# Substitutions in a minibinder against a HigA antidote protein

Our target was a bacterial addiction module antidote protein of the HigA family.

Target sequence: MRKRPTRRPTHPGELLREETLPATGLSPSELAERLGVSNRGINDLLHERRSVNPDLAHRLARVFNTTPEFWLRLQHAVDADSVTDSSVLNA

Starting minibinder sequence: SIPDPREYYKEAFKLARESAEELGLSPEERIDAAIEAIDDFFAKYPGLSEEIVTALRNLLRARIAAMAQ

The predicted pose of the binder on its target:
């Protein structure tokens, strides 16, 4: 069963849940420990209930050897998509 | 609109896997083929920012390394 192609940008939590954690073998609790955040905080991120701010982006970049900007750009795209009818993208 | 970074990640990985699965490759050659395919893929998209490409390449290389043990 295949997910339909999405027009929505990938939330950082979706990328972590579907690609990054499986590829690295890290559990959510191991990720929480490496990031220095609570298990609840990680669960909220992985279920897309919290956003990636600059501090979290920096922590993610250190854990996964990426740039902080990568994670922030994922979050920015999600934020921009969620307001497409109301303002900023159209302004 | 510009495709999101996950789509580039998935396509690059697919190409890397296909290159590594070619007949007659040694284990070392499989890794080299996968890495070359990743680099070739991103060369087709010079408009992607260096920050995005660097992140995706590092994630992909870590995945390839994990598969090779």
């Amino acid at each position: 069963m295949r997910k339909r192609p999405t027009r929505r940008p990938t939330h950082p939590g979706e990328l972590l849940r579907e690609e990054t954690l499986p590829a690295t073998g890290l559990s959510p609790s191991e990720l929480a420990e490496r990031l220095g955040v609570s298990n609840r905080g990680i669960n909220d991120l992985l279920h897309e209930r919290r956003s990636v701010n600059p501090d979290l982006a920096h922590r993610l970049a250190r854990v996964f050897n990426t740039t902080p900007e990568f994670w922030l750009r994922l979050q920015h795209a999600v934020d921009a998509d969620s307001v497409t009818d109301s303002s900023v993208l159209n302004a | 609109s510009i495709p999101d970074p996950r789509e580039y990640y998935k396509e690059a990985f697919k190409l890397a896997r296909e290159s590594a699965e070619e007949l007659g490759l040694s284990p070392e050659e499989r890794i080299d083929a996968a890495i070359e395919a990743i680099d070739d893929f991103f060369a087709k998209y010079p408009g992607l920012s260096e920050e995005i490409v660097t992140a995706l390449r590092n994630l992909l290389r870590a995945r390839i390394a994990a598969m090779a043990q």

Nothing here was measured experimentally: all structures and effects on binding were computational predictions.

## Asp4Thr

We begin with Asp4Thr, which was predicted to weaken binding greatly. In the binder's opening loop, Asp4 had hydrogen-bonded to both the backbone and the side chain of target Thr10. With threonine there, the binder could not be placed reliably on the target. A hydroxyl was probably a poor replacement for a carboxylate, which can accept hydrogen bonds through either oxygen.

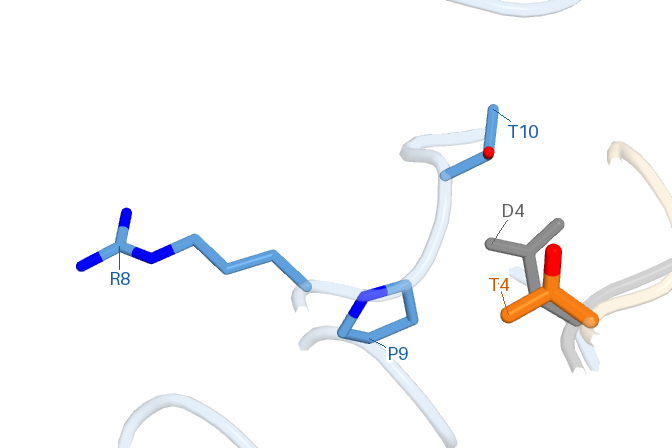
Asp4Thr laid onto the parent's pose near target Arg8, Pro9 and Thr10, with the old side chain gray, the new one orange and target residues blue. Each close-up shows one of several predicted models, with close polar atoms joined by dashes; a bond that most other predictions lack is treated as absent in the text.

## Leu59Asn

With Leu59Asn, the modelled interaction got much weaker. Leu59, on the binder's third helix, had rested against target Phe64, Thr66 and Phe70, and the new design found no convincing orientation. A short, polar amide presumably could not cover those aromatic rings as leucine had.

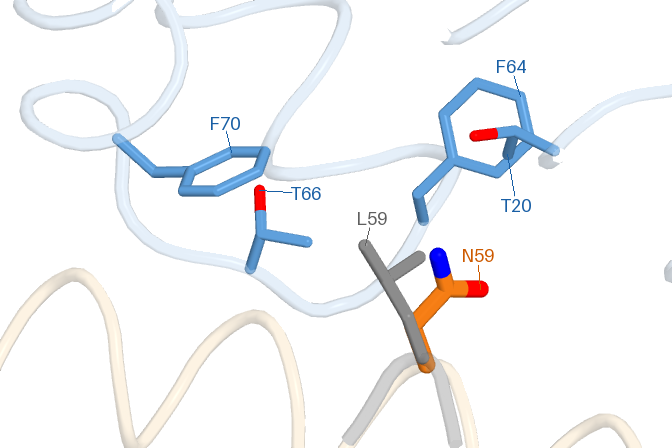
Leu59Asn laid onto the parent's pose, with target Thr20, Phe64, Thr66 and Phe70.

## Leu59Glu

Leu59Glu was strongly disfavored by the calculation. Leucine's contacts with the target's phenylalanines gave way to an uncertain binding geometry. Glutamate has more reach than asparagine, but burying its charge on a largely nonpolar patch would likely cost favorable interactions with water.

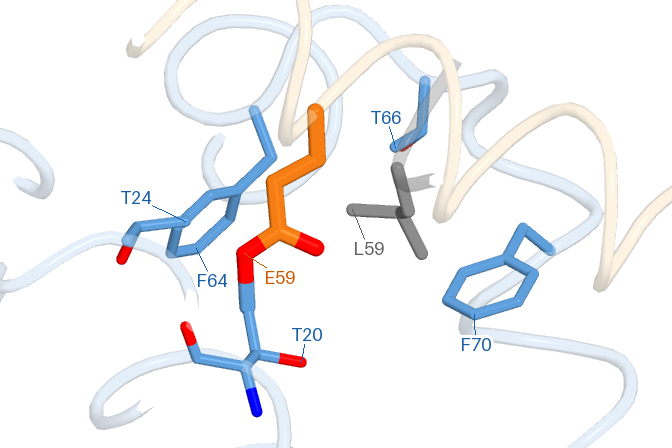
Leu59Glu among target Thr20, Thr24, Phe64, Thr66 and Phe70.

## Ala55Val

One turn earlier on the same helix, Ala55Val was predicted to be severely damaging. The binder's alanine had sat against target Thr66 and Phe70, whereas valine yielded no dependable complex. Space may have been too tight for a side chain that branches so near the backbone.

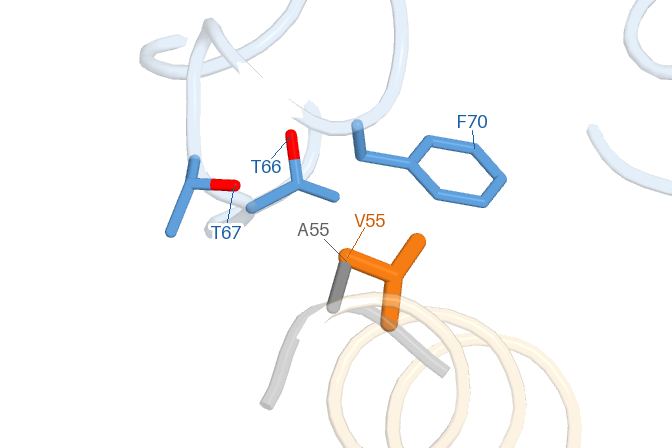
Ala55Val beside target Thr66, Thr67 and Phe70.

## Leu59Phe

The Leu59Phe design was expected to be a far weaker binder than the parent sequence, which was still the starting one. An aromatic ring might seem a natural partner for target Phe64 and Phe70, yet no trustworthy arrangement emerged. This suggested that leucine's size and shape mattered along with its hydrophobicity.

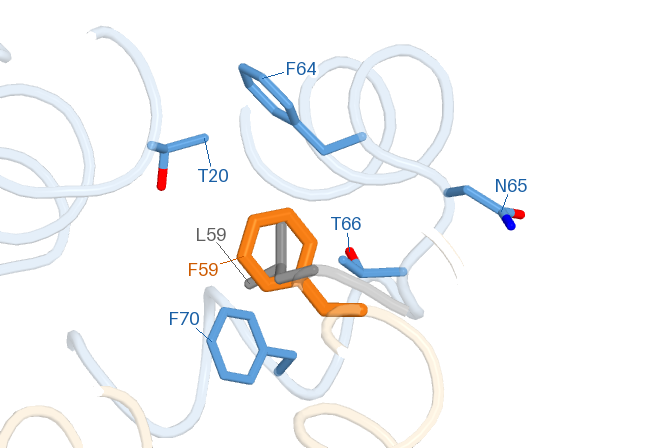
Leu59Phe with target Thr20, Phe64, Asn65, Thr66 and Phe70.

## Leu59Tyr

Leu59Tyr made the modelled interaction much weaker. The binder's placement became doubtful, so no new contacts could be assigned. Tyrosine brought both a bulky ring and a hydroxyl, plausibly a poor match for the space leucine had filled beside target Phe64 and Phe70.

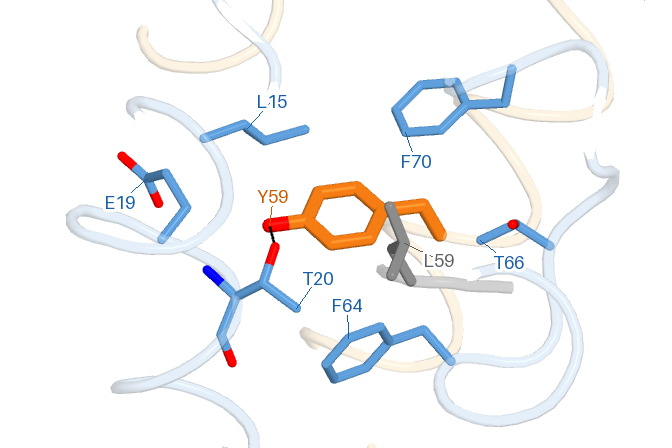
Leu59Tyr with target Leu15, Glu19, Thr20, Phe64, Thr66 and Phe70.

## Ser49Leu

In the loop before the binder's third helix, Ser49Leu was heavily disfavored by the calculation. Serine had hydrogen-bonded to target Arg73, and the leucine design had no well-defined binding mode. This design alone could not tell us whether the missing bond or an effect on the loop was responsible.

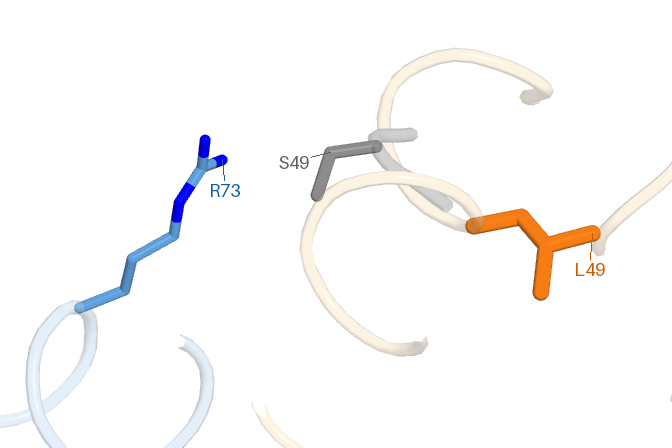
Ser49Leu laid onto the parent's pose beside target Arg73.

## Ser49Trp

Ser49Trp was predicted to weaken binding sharply. Tryptophan can stack against arginine, but no credible contact with target Arg73 replaced serine's hydrogen bond, since the whole complex was uncertain. Together with leucine, it suggested that this loop accommodated large hydrophobic side chains poorly.

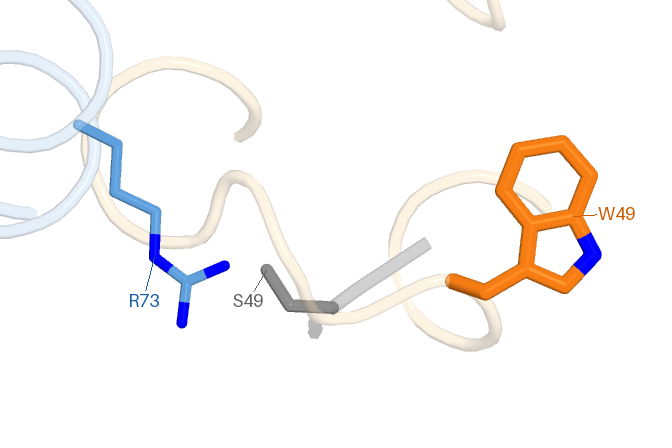
Ser49Trp overlaid on the parent's pose, with target Arg73.

## Asp4Ser

Back in the opening loop, Asp4Ser gave a design expected to bind far more weakly. Aspartate's hydrogen bonds to target Thr10 had no reliable counterpart in the model. Because serine is unbranched at its beta carbon, the missing carboxylate now looked a likelier explanation than threonine's shape.

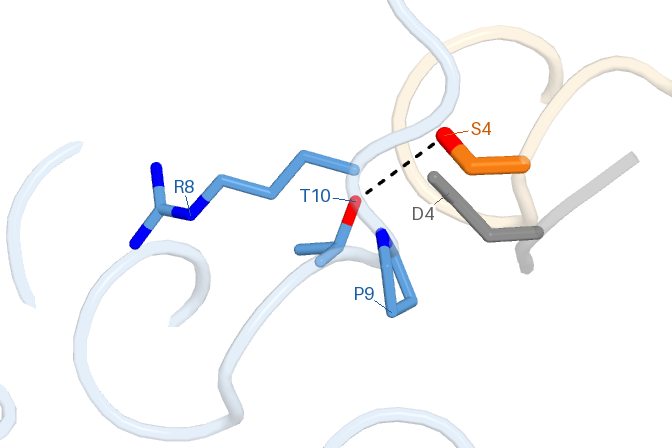
Asp4Ser near target Arg8, Pro9 and Thr10.

## Ile52Met

With Ile52Met, on the binder's third helix, the modelled interaction got weaker, though less drastically than in the preceding designs. Methionine met target Phe70 and Arg73 just as isoleucine had, so the contacts did not explain the loss. Its more flexible chain may have been costlier to hold still.

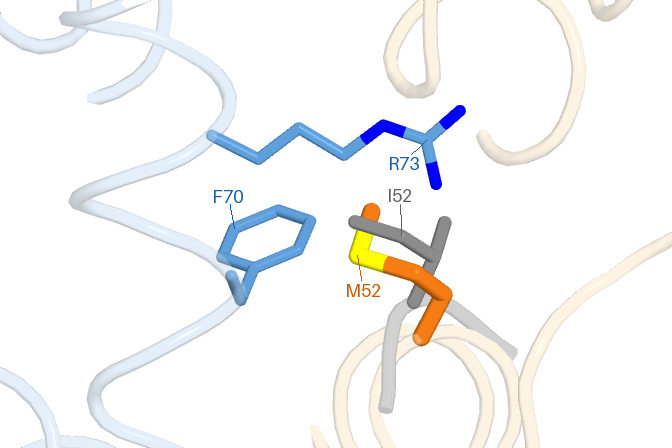
Ile52Met beside target Phe70 and Arg73.

## Arg6Glu

The charge reversal Arg6Glu was predicted to be highly damaging. From the binder's first helix, Arg6 had formed salt bridges with target Glu14 and Glu19 while lying along Thr10, Leu15 and Glu18. The glutamate design lacked a clear position on the target, most likely because it was shorter and turned attraction to this acidic patch into repulsion.

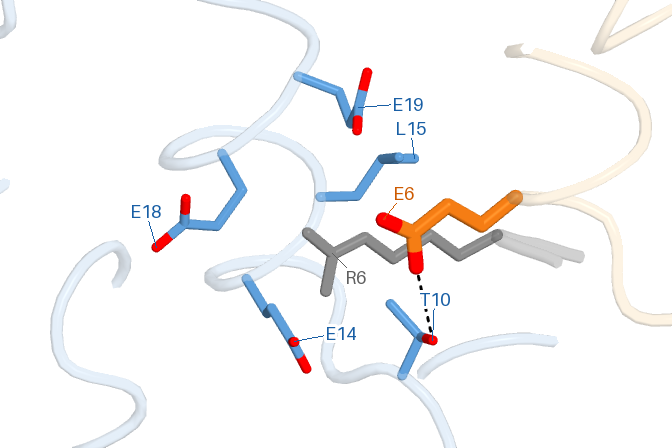
Arg6Glu with target Thr10, Glu14, Leu15, Glu18 and Glu19.

## Ile52Val

The calculation strongly disfavored Ile52Val. Isoleucine had leaned against target Phe70 and Arg73, and removing just one carbon left the binding geometry unresolved. Valine kept the branching and the nonpolar character, so insufficient reach was a reasonable inference.

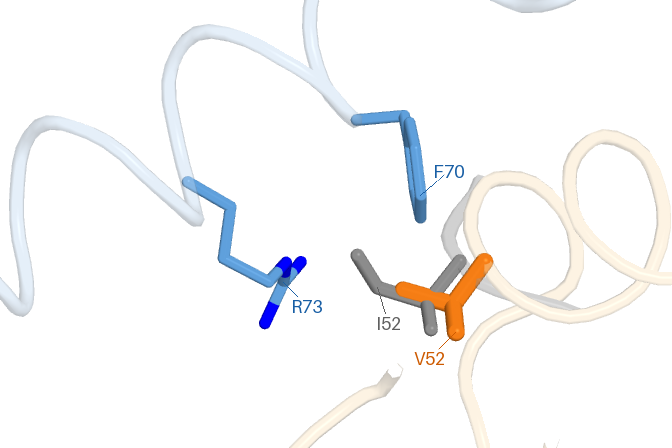
Ile52Val next to target Phe70 and Arg73.

## Ala55Asn

Ala55Asn was expected to give a much weaker binder, so the starting design remained the parent sequence. Alanine's fit against target Thr66 and Phe70 was replaced by a model too uncertain to interpret. Asparagine and valine differ in polarity but both exceed alanine in bulk, which pointed toward crowding.

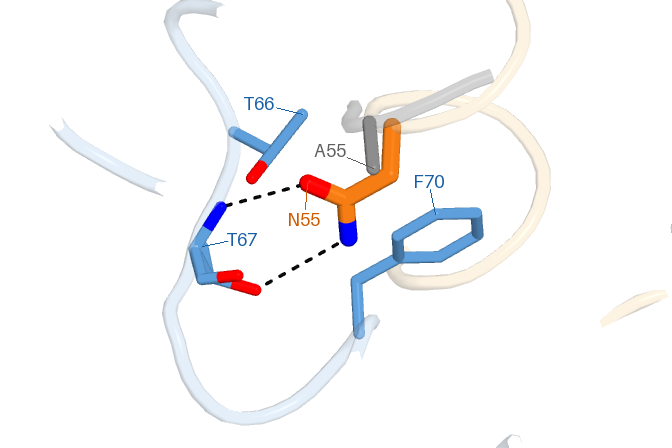
Ala55Asn with target Thr66, Thr67 and Phe70.

## Ser49Pro

Ser49Pro was predicted to strengthen binding greatly, and this design became the parent sequence. Notice that serine's hydrogen bond to target Arg73 disappeared, and proline only grazed that residue. The bond was therefore dispensable, and direct contact did not explain the gain. Proline restricts the backbone, so it may have held the loop in a shape that presented the third helix well, as leucine and tryptophan could not.

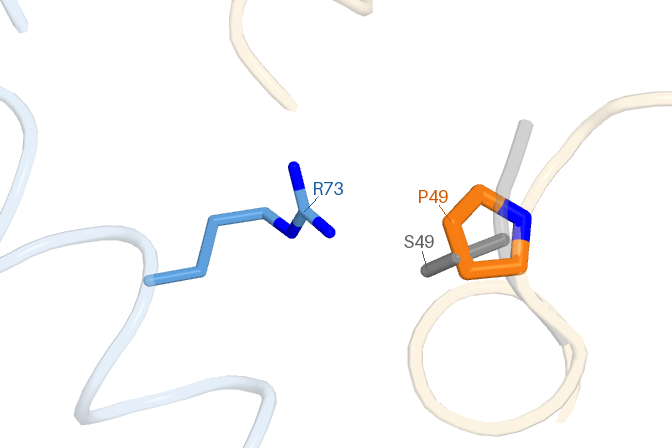
Ser49Pro beside target Arg73.

## Ala55Ser

When Ala55Ser was added, the modelled interaction got stronger, and both substitutions were carried forward. Serine kept alanine's contacts with target Thr66 and Phe70 and added hydrogen bonds to the backbone and side chain of target Thr67. It was apparently small enough to fit where valine and asparagine had not.

There were losses elsewhere. Binder Pro5 no longer touched target Phe70, while target Thr67 lost its contact with binder Thr54 and its hydrogen bond with the backbone of binder Glu51. The new bonds seemed to outweigh these.

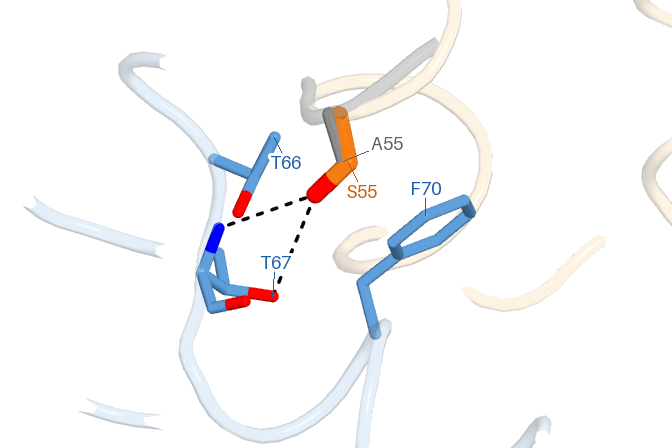
Ala55Ser alongside target Thr66, Thr67 and Phe70.

## Asp4Lys

On this new parent sequence, Asp4Lys was predicted to be very damaging and was dropped. Aspartate had nestled against target Thr10 and hydrogen-bonded to it, while lysine left the complex ill defined. Once again the carboxylate was gone, and a positive charge near target Arg7 and Arg8 may have added repulsion.

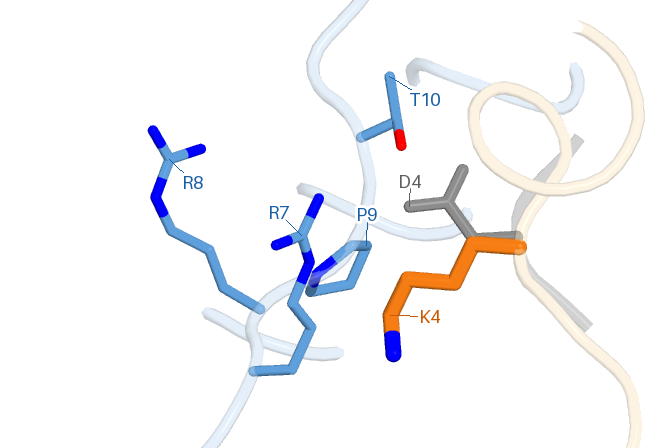
Asp4Lys near target Arg7, Arg8, Pro9 and Thr10.

## Ile52Leu

Ile52Leu was predicted to be tolerated, with essentially no change in binding, so the parent sequence kept isoleucine. Leucine preserved the contacts with target Phe70 and Arg73. Binder Glu51 gained a hydrogen bond to target Thr67, and binder Leu59 reached target Thr20, without any net benefit. Taken with valine and methionine, this suggested a preference for a branched side chain of isoleucine's size.

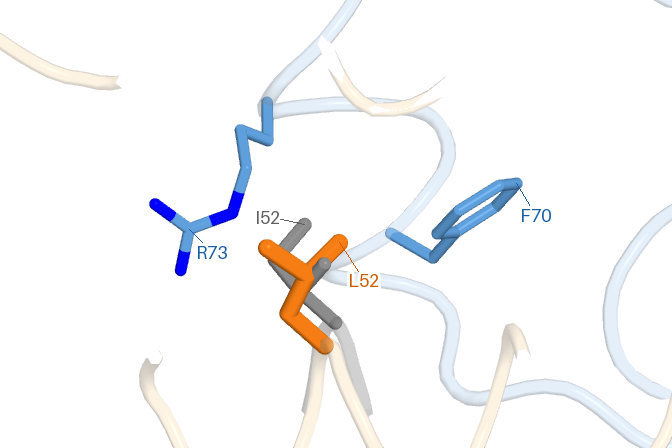
Ile52Leu with target Phe70 and Arg73.

## Ser49Pro and Ala55Ser together

The best design overall carried Ser49Pro and Ala55Ser. It was expected to be a far stronger binder than the starting design, and its interface was modelled with confidence.

Final sequence: SIPDPREYYKEAFKLARESAEELGLSPEERIDAAIEAIDDFFAKYPGLPEEIVTSLRNLLRARIAAMAQ

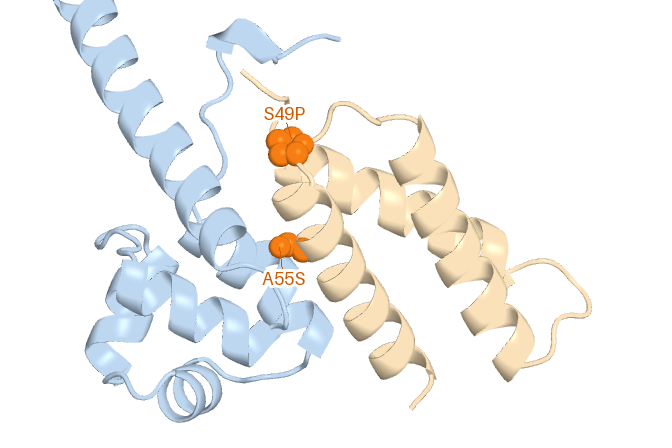
The whole final complex, with the target pale blue, the binder pale orange and the Ser49Pro and Ala55Ser side chains as orange spheres.

## What the predictions favored

So what did this target want? At the start of the binder, the predictions favored Asp4 for hydrogen bonding to target Thr10, and Arg6 for pairing with target Glu14 and Glu19. Around target Phe70, they favored closely sized side chains on the binder's third helix: isoleucine or leucine at 52, leucine at 59, and at 55 a small serine able to bond to target Thr67. Proline was preferred at binder position 49, probably for its effect on the loop. Binder Pro5, Tyr9, Glu51, Leu56, Asn58 and Arg63 also contacted the target, but were never varied.

The calculations argued against removing the binder's carboxylate at 4, reversing its charge at 6, or placing large hydrophobic groups at 49. They also disfavored a shorter or more flexible chain at 52, bulk beyond serine at 55, and polar, charged or aromatic replacements at 59.